# Fitting a minibinder to a YdcF family protein

The site on this YdcF family protein from Polynucleobacter posed a problem of mixed chemistry. Helices displaying nonpolar side chains lay beside loops containing glycine and arginine, with other polar and charged groups among them. A binder covering such a surface has to shield the greasy parts from water while replacing the hydrogen bonds that polar groups lose on burial.

Target sequence: MALIDFLIVGWLPASEFGLQILEDAIPKASLSSYSESDIGGIIILGGAVEGGQIAQDREEVSIYSSAERVTKAFELIRQYPSPHFIFSGFSGRINPTGISEADAFKQLIAEQGLTQMTDKTAHYEKQSRNTYENVLYMKPMIQEYGLKNEAGSLKPWLLITSASHMYRSIKIFEKQGISVIPVPVDYQTANSLQWRAFDLENGMQNWNKLVHEAIGTLAYWSTGKI

Starting minibinder, 85 residues: EDYKFFTIQLLENIRLYILLSVDVLVGILKIDGQYYLFEYPPDDYYSQNIFENPVIEELDSDLTEEEVEEIKREAYEEYMKELNQ

This is the structural model for those sequences.
Amino acid sequence: MALIDFLIVGWLPASEFGLQILEDAIPKASLSSYSESDIGGIIILGGAVEGGQIAQDREEVSIYSSAERVTKAFELIRQYPSPHFIFSGFSGRINPTGISEADAFKQLIAEQGLTQMTDKTAHYEKQSRNTYENVLYMKPMIQEYGLKNEAGSLKPWLLITSASHMYRSIKIFEKQGISVIPVPVDYQTANSLQWRAFDLENGMQNWNKLVHEAIGTLAYWSTGKI
Amino acid sequence: EDYKFFTIQLLENIRLYILLSVDVLVGILKIDGQYYLFEYPPDDYYSQNIFENPVIEELDSDLTEEEVEEIKREAYEEYMKELNQ
């Protein structure tokens, strides 16, 4: 059993195949076909920025996994400066003290010199405990700050999150009647599998992501959230 | 209802009892008559690494099906209580 576990975890194609299917489930939208006036706003789902007691005590914000959510956010905020954006993070039971993930992201905005540019467009959702609540609590903010077309309907919002998380996230937005344009980032798989690669650490990370989203999708589907 | 129950016979000596919700999977793993309680939060960005020991408690042996269901429900309620603090 231990040898089989070692091989399944470390031989990268085993996890890459499943993860590639998950990451490809929602195609990346072509942003070159959208002007600033075509989008209702920008949504950034949390999970990449380290808040909590360490960030408070060290006065330094860390970005661990999924850093591309943050860097893509900065790119799109600069490219689309007039639409409002919402950063929606988690209130985590693991980090009940210190600064919130949302507060940490706000500090990164300041460090990037974006405070004045985002003075009237930045919004932070801090109460969510899960992805369903991310969408539920952002819904009134989207309705208030979203750009509308001539018919009075909300324009679609750009949605930034990891490619592995995009399927579950979009299904929740669709269930809530919110139109989004997918901006998946943080890909862990390429177009081809690494047939000769053995890497226990990356294999473990890939399997964690795959299992996490599989269980999350099953939970959301079985309870009617998607 | 906010959660669903599943019971899965994985192998002749391994059975898995699951309470599944959007906030947490609460499981009881029965291996050779021994019961282990574990939790897995599917939306925690810093989720428990599946390659670390997920067991939060070894339970008594010889539990009835009713006791297993109650232990799962109690664990779920305690998790949600802490989550809502």

All structures and binding effects described here were inferred by computation, and none was observed in an experiment. In each trial, a script made swaps in the best design so far, called the parent sequence, and the variant was compared with that parent. Swaps always refer to binder positions.

## The binder's central loop and the strands beside it

Trial 1 combined D43G/I50F and ranked far worse than the starting design. The binder's loop residue Asp43 had formed a salt bridge with the target's Arg168, hydrogen bonded to its Thr131 and Tyr220, and rested against its Phe90 and Asn130. Farther along the loop, binder Ile50 had lain against target Trp207, Asn208 and Val211. The variant could not be placed reliably, so its contacts were unknown. Glycine removed a well-paired charge and phenylalanine added a bulky ring, and either could have been responsible.

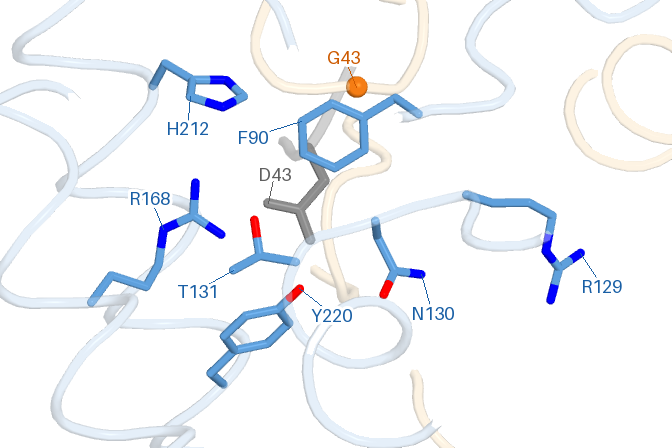
The D43G swap, with the old side chain in gray, the new residue in orange and target residues, including Thr131, Arg168 and Tyr220, in blue. Each close-up shows one of several predicted models, with close polar atoms joined by dashes; the text follows the consensus of the predictions, so the two can differ.

In trial 2, L20Y/D23A was predicted to weaken binding greatly. Leu20, on the binder's second strand, had covered the target's Leu218 and Ala219, while Asp23 in the next binder loop had hydrogen bonded to target Asn130. No dependable model of the new complex emerged. Tyrosine may have been too large or polar for that nonpolar patch, and alanine had no side-chain group able to replace the hydrogen bond.

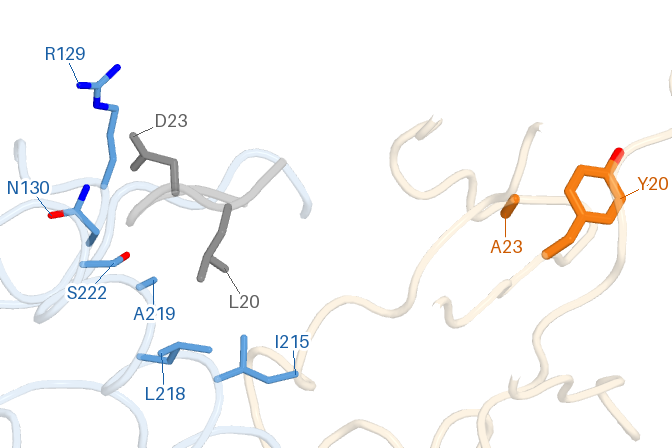
The L20Y/D23A variant laid onto the earlier design's pose, near target Asn130, Leu218 and Ala219.

Trial 3 introduced E39L/P42V, which ranked better and became the parent sequence. Glu39, on the binder's fourth strand, had formed a salt bridge with target Arg93, whereas leucine found no lasting partner. In the binder's loop, Pro42 had sat against target Ile215 and Gly216 and made a backbone hydrogen bond to His212. Valine only grazed these target residues and Ala219. Binder Tyr40 also stopped packing against target His212, and binder Asp43 lost a hydrogen bond to target Thr131. These changes were mostly losses and did not explain the improvement.

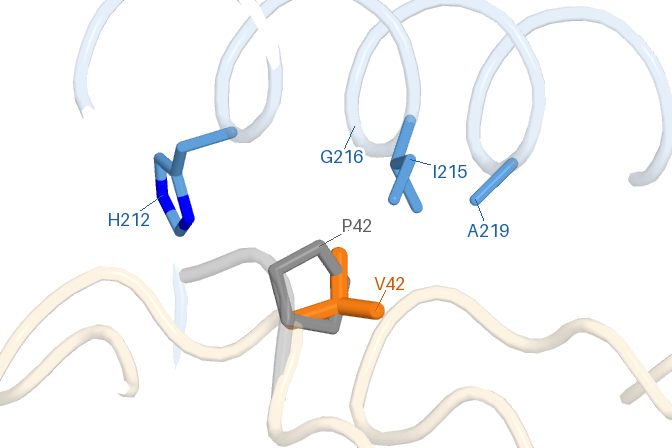
The P42V swap beside target His212, Ile215, Gly216 and Ala219.

Trial 4, D23M/Y40R, was computed to be strongly unfavorable. Binder Asp23 had hydrogen bonded to target Asn130, and Tyr40, on the fourth strand, had hydrogen bonded to the target's His212 while leaning on its Ile215. The variant had no trustworthy bound arrangement. Methionine is a poor hydrogen-bond partner, and arginine put a flexible, charged chain where an aromatic ring had met a nonpolar surface, so both swaps were plausible causes.

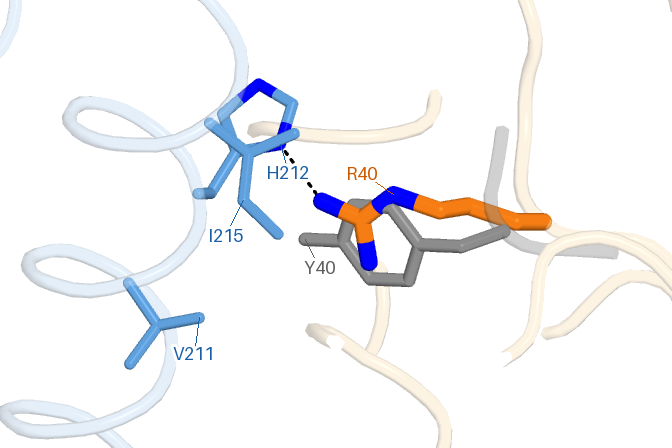
The Y40R swap with target Val211, His212 and Ile215.

## The central loop and the ends of the binder chain

With I50S/Q85L, trial 5 was predicted to bind worse. In the parent sequence, Ile50 packed against target Val211 and hydrogen bonded through its backbone to target Asn208, while the terminal Gln85 brushed the target's Arg93, Asn95 and Pro96. Neither replacement kept a stable contact, and the binder shifted on the target. Its Phe6, Asn49 and Phe51 lost their respective contacts with target Ser222, Asn208 and Val9. A small polar serine may have been unable to hold the loop as isoleucine had.

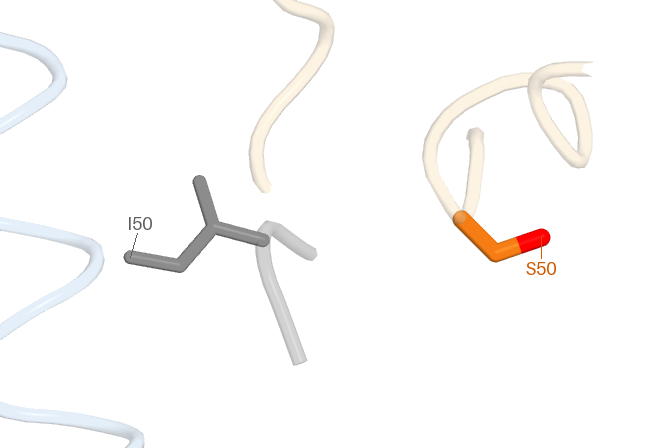
The I50S swap, with the old binder laid onto the new pose.

Trial 6 tested Y45I/L83P and ranked about the same, so the parent sequence was kept. The binder's Tyr45 had rested on target Phe90, and isoleucine preserved that contact while also reaching target Gly47. Near the end of the binder's helix, Leu83 had packed against target Gly92 and Arg129. Proline merely skimmed target Arg93, which gained a hydrogen bond from binder Tyr79. Position 45 appeared to tolerate a nonaromatic hydrophobe, although opposing effects of the swaps could have cancelled.

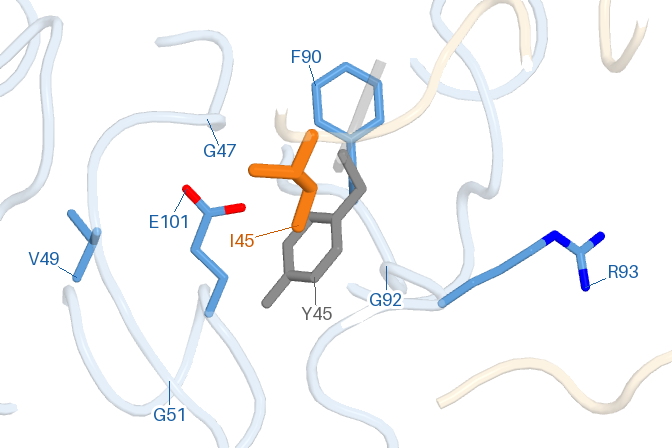
The Y45I swap among target residues including Gly47, Val49, Phe90 and Glu101.

A large loss of binding was predicted for E82Y/N84E in trial 7. Both positions lay in the binder's helix, where Glu82 had touched target Ile94 and Asn84 had hydrogen bonded to target Arg129. On paper, tyrosine suits an isoleucine neighbor and glutamate suits an arginine, yet the variant could not be positioned with confidence. The old contacts offered no clear explanation, a reminder that matching residue types does not ensure a workable geometry.

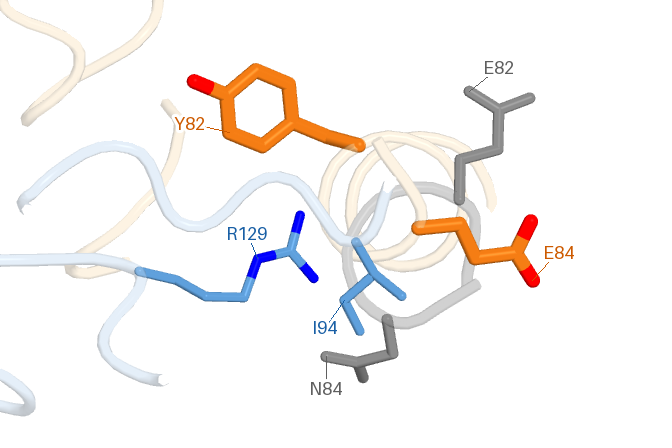
The E82Y/N84E swaps with target Ile94 and Arg129.

Trial 8 made the swaps Y3Q/I50V and ranked worse. Binder position 3 stayed in faint contact with target Thr223. Val50, however, kept neither isoleucine's packing against target Val211 nor its backbone hydrogen bond to target Asn208, and binder Phe6, Asn49 and Phe51 lost the same contacts as in trial 5. A new salt bridge from binder Asp2 to target Lys225 did not compensate, nor did the return of the Tyr40 and Asp43 contacts that the binder had lost in trial 3. Valine is only one carbon smaller than isoleucine, which suggested that reach mattered here as well as hydrophobicity.

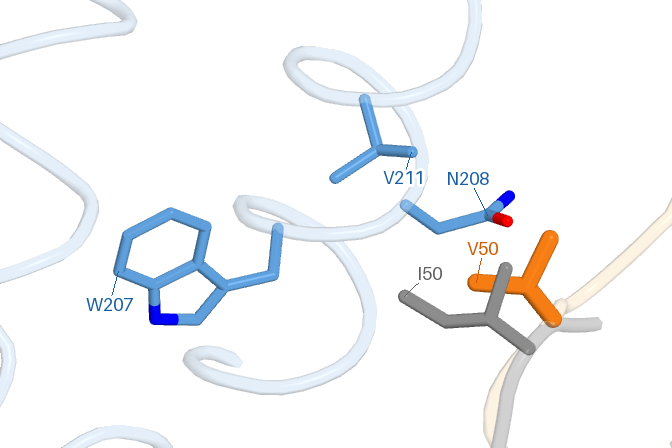
The I50V swap near target Trp207, Asn208 and Val211.

L83H/Q85H, in trial 9, left predicted binding essentially unchanged and was not carried forward. Binder Leu83 had lain against target Gly92 and Arg129, but histidine made only glancing contact with the arginine. Meanwhile, binder position 85 exchanged its light touch on target Arg93, Asn95 and Pro96 for packing against that same Arg129. The contact in effect passed between binder residues, which may explain the even result.

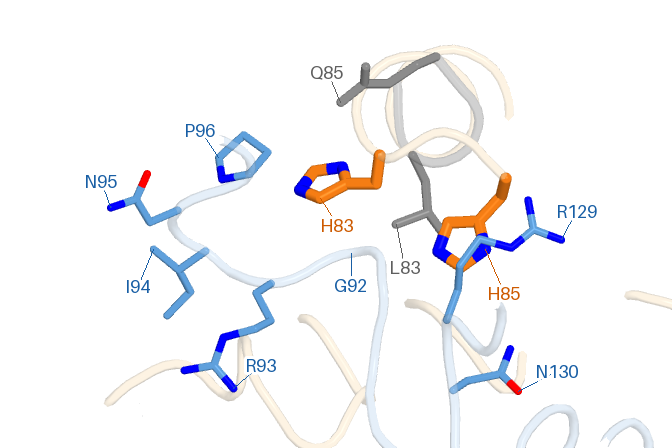
The L83H/Q85H swaps beside target Gly92 through Pro96, Arg129 and Asn130.

## Along the target helix from Asn208 to Thr223

Trial 10 paired V22A/Q85R and was computed to be unfavorable. The binder's loop residue Val22 had rested on target Tyr220, and alanine retained that contact while adding target Lys225. Binder Arg85 lost glutamine's faint contacts around target Arg93, and binder Tyr45 gained a hydrogen bond to target Asn134. The contacts gave no obvious reason for the decline. Alanine may have buried less surface, or the new arginine may have been repelled by those of the target.

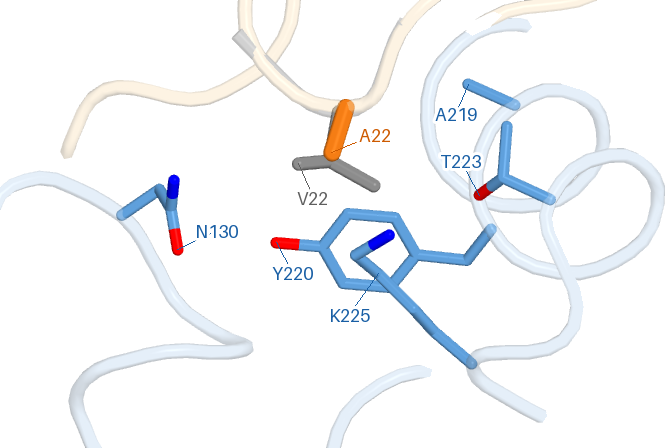
The V22A swap with target residues including Tyr220, Thr223 and Lys225.

In trial 11, V42Y/Y79W was predicted to weaken binding. Where binder Val42 had only grazed the target's His212, Ile215, Gly216 and Ala219, tyrosine packed against them and restored the backbone hydrogen bond to His212. In the binder's helix, Tyr79 had lacked a regular partner, while tryptophan reached target Ile94. Binder Val22 also gained contact with target Lys225. The fuller interface did not account for the result, although larger rings can carry costs in strain or crowding.

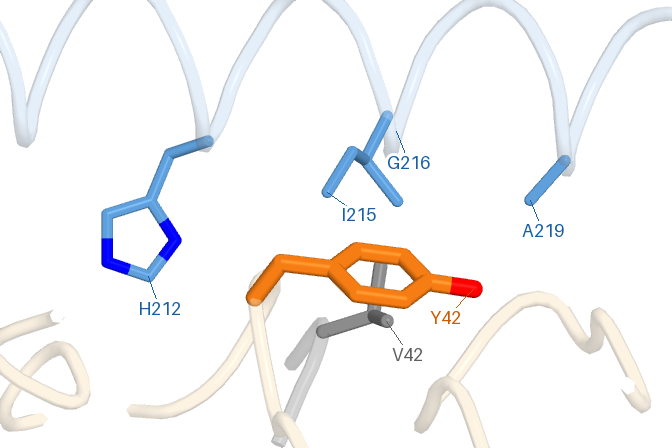
The V42Y swap against target His212, Ile215, Gly216 and Ala219.

Trial 12, Y40H/D44I, ranked worse. Binder His40 kept tyrosine's hydrogen bond to target His212 but lost its packing against target Ile215. In the parent sequence, the loop residue Asp44 formed a salt bridge with the target's Arg168, hydrogen bonded to its Thr131 and His212, and touched its Phe90, despite the like charge of target Glu213 nearby. Isoleucine simply rested against His212. Binder Asp43 regained a hydrogen bond to target Thr131, and binder Asn49 lost its bond to target Asn208. Removing a carboxylate from such polar surroundings probably contributed, though its effect was not isolated.

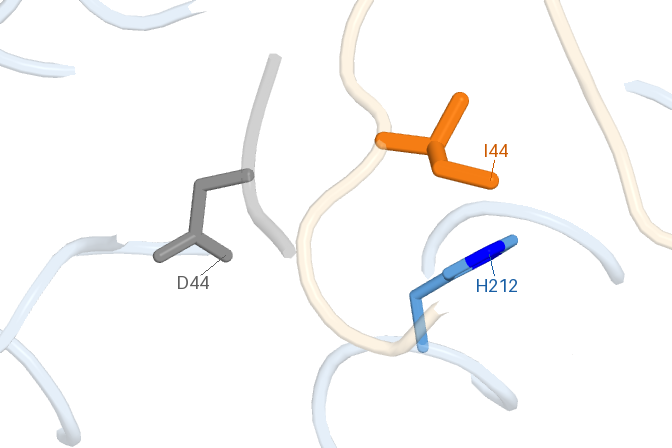
The D44I swap near target His212, with the old binder laid onto the new pose.

The swaps of trial 13, I31K/S47P, were predicted to strengthen binding and entered the parent sequence. Position 31, on the binder's third strand, had no persistent target contact before or after. Ser47 in the central loop had none either, but proline settled against target Asn208, Lys209 and His212. Binder Tyr45 gained contact with target Gly47, while binder Tyr40 and Asn49 lost their hydrogen bonds to target His212 and Asn208, respectively. Proline restricts backbone motion and may have helped shape the loop for binding, but a contribution from lysine could not be excluded.

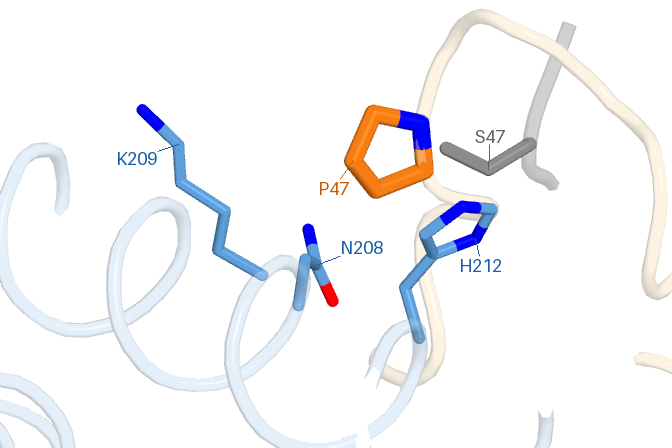
The S47P swap with target Asn208, Lys209 and His212.

Trial 14 applied E1Q/I50A and was predicted to bind far worse than the new parent sequence. Binder Gln1 gave up glutamate's slight contact with target Thr223 and Lys225. Binder Ala50 lost both the packing against target Val211 and the backbone hydrogen bond to target Asn208. The binder's Pro47 also lost its packing on the target helix, although its Tyr40 recovered the hydrogen bond to target His212. As with serine and valine, a smaller side chain at position 50 coincided with the loss of a backbone bond, suggesting that isoleucine held the main chain in position.

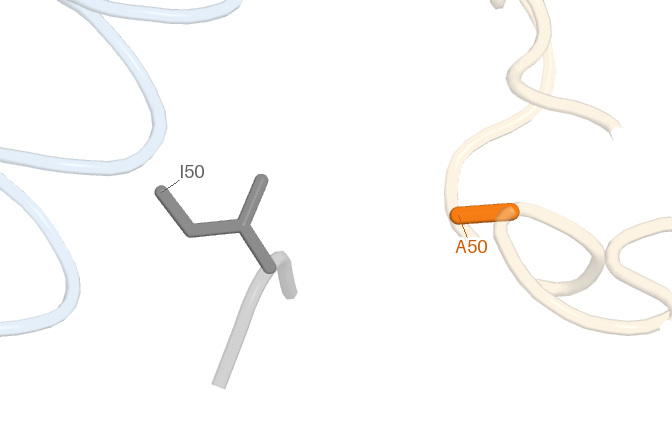
The I50A swap, with the old binder superimposed on the new pose.

For V22D/Q48I in trial 15, the computed effect was unfavorable. Binder Asp22 kept valine's contact with target Tyr220 and added a hydrogen bond to the target's Thr223 and a salt bridge with its Lys225. In the central loop, Ile48 packed against target Asn208 and His212, where glutamine had only brushed Asn208. The binder also shifted, so that its Asp43 paired with target Arg93 and its Asp44 engaged target Thr131 and Arg168. However, binder Phe6, Tyr40 and Asp43 lost their respective packing against target Ser222, Ile215 and Asn130. The new polar bonds may not have repaid that lost packing and the cost of stripping water from charged groups.

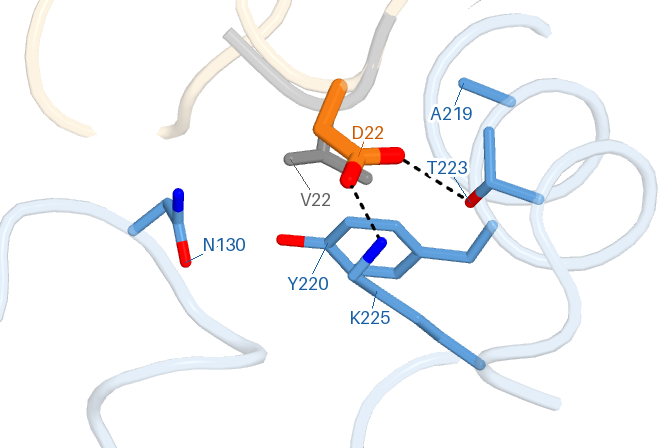
The V22D swap among target residues including Tyr220, Thr223 and Lys225.

## The binder's framework and its contact face

Trial 16 brought in N53V/K72M, was computed to be favorable, and supplied the next parent sequence. Neither binder position, 53 in a loop or 72 in the helix, made sustained contact with the target before or after. Elsewhere, binder Asp44 gained packing against target Phe90 and hydrogen bonds to the side chain and backbone of target Thr131. Binder Asp43 lost contact with target Asn130, as did binder Pro47 with target Asn208 and Lys209. Any benefit was presumably indirect, perhaps through the way the fold presented its central loop.

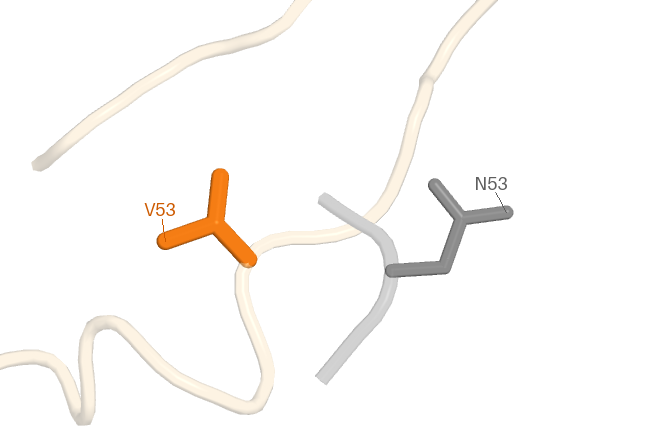
The N53V swap, with the old binder laid onto the new pose.

In trial 17, L20G/D43H ranked far worse. Binder Leu20 had covered target Leu218 and Ala219, whereas glycine only skimmed target Ser222 and Thr223. Binder Asp43 by then had just marginal contact with target Arg93 and His212, and histidine packed against target Asn130 instead. Binder Tyr40 gained packing and a hydrogen bond at target His212, but binder Asp44 left target Phe90. Binder Tyr45 gained contact with the target's Gly46 while losing Glu101 and its hydrogen bond to the target's Val49 backbone. Glycine plausibly uncovered the nonpolar patch and loosened the strand, while histidine may have disturbed the loop.

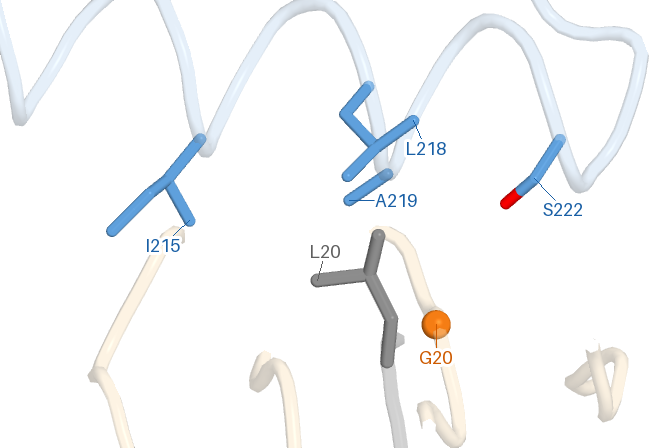
The L20G swap with target Ile215, Leu218, Ala219 and Ser222.

## The interface as a whole

The best design came from trial 16. It carried E39L/P42V, I31K/S47P and N53V/K72M, ranked far better than the start, and had a confidently predicted interface.

Final sequence: EDYKFFTIQLLENIRLYILLSVDVLVGILKKDGQYYLFLYPVDDYYPQNIFEVPVIEELDSDLTEEEVEEIMREAYEEYMKELNQ

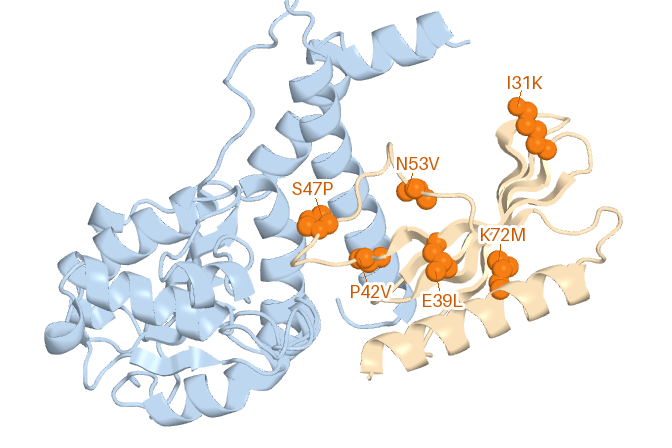
The whole final complex, with the target in pale blue, the binder in pale orange and side chains that differ from the start as orange spheres.

None of the retained swaps was among the main contacts of the final model, so they may have helped by adjusting how existing residues met the target. Because swaps always came in pairs, the preferences of individual positions remained inferences.

Along the target's helical surface, the predictions favored fitted nonpolar and aromatic side chains. Binder Ile50 and Phe51 together covered target Val9, Met204, Trp207, Asn208 and Val211. Binder Leu25 and Tyr40 met target Ile215, binder Leu20 covered target Leu218 and Ala219, and binder Val22 sat on target Tyr220. The binder's Lys4 and Phe6 rested on target Ser222. Toward the target's loops, binder Tyr45 lay against target Gly47 and Phe90, a role that isoleucine also seemed able to fill.

At the polar positions, the predictions favored short hydrogen-bonding side chains. Binder Asp44 engaged target Thr131, Arg168 and His212, while binder Asp23, Asn49 and Asn84 bonded to target Asn130, Asn208 and Arg129, respectively. Every variant that replaced the binder's Leu20, Val22, Asp23, Tyr40, Asp43, Asp44, Ile50 or Asn84 ranked worse, with the most repeated evidence at Ile50, and extra rings or salt bridges did not guarantee a gain. The predictions therefore favored keeping these side chains at their existing size and polarity, and seeking improvement in the loop and framework positions around them.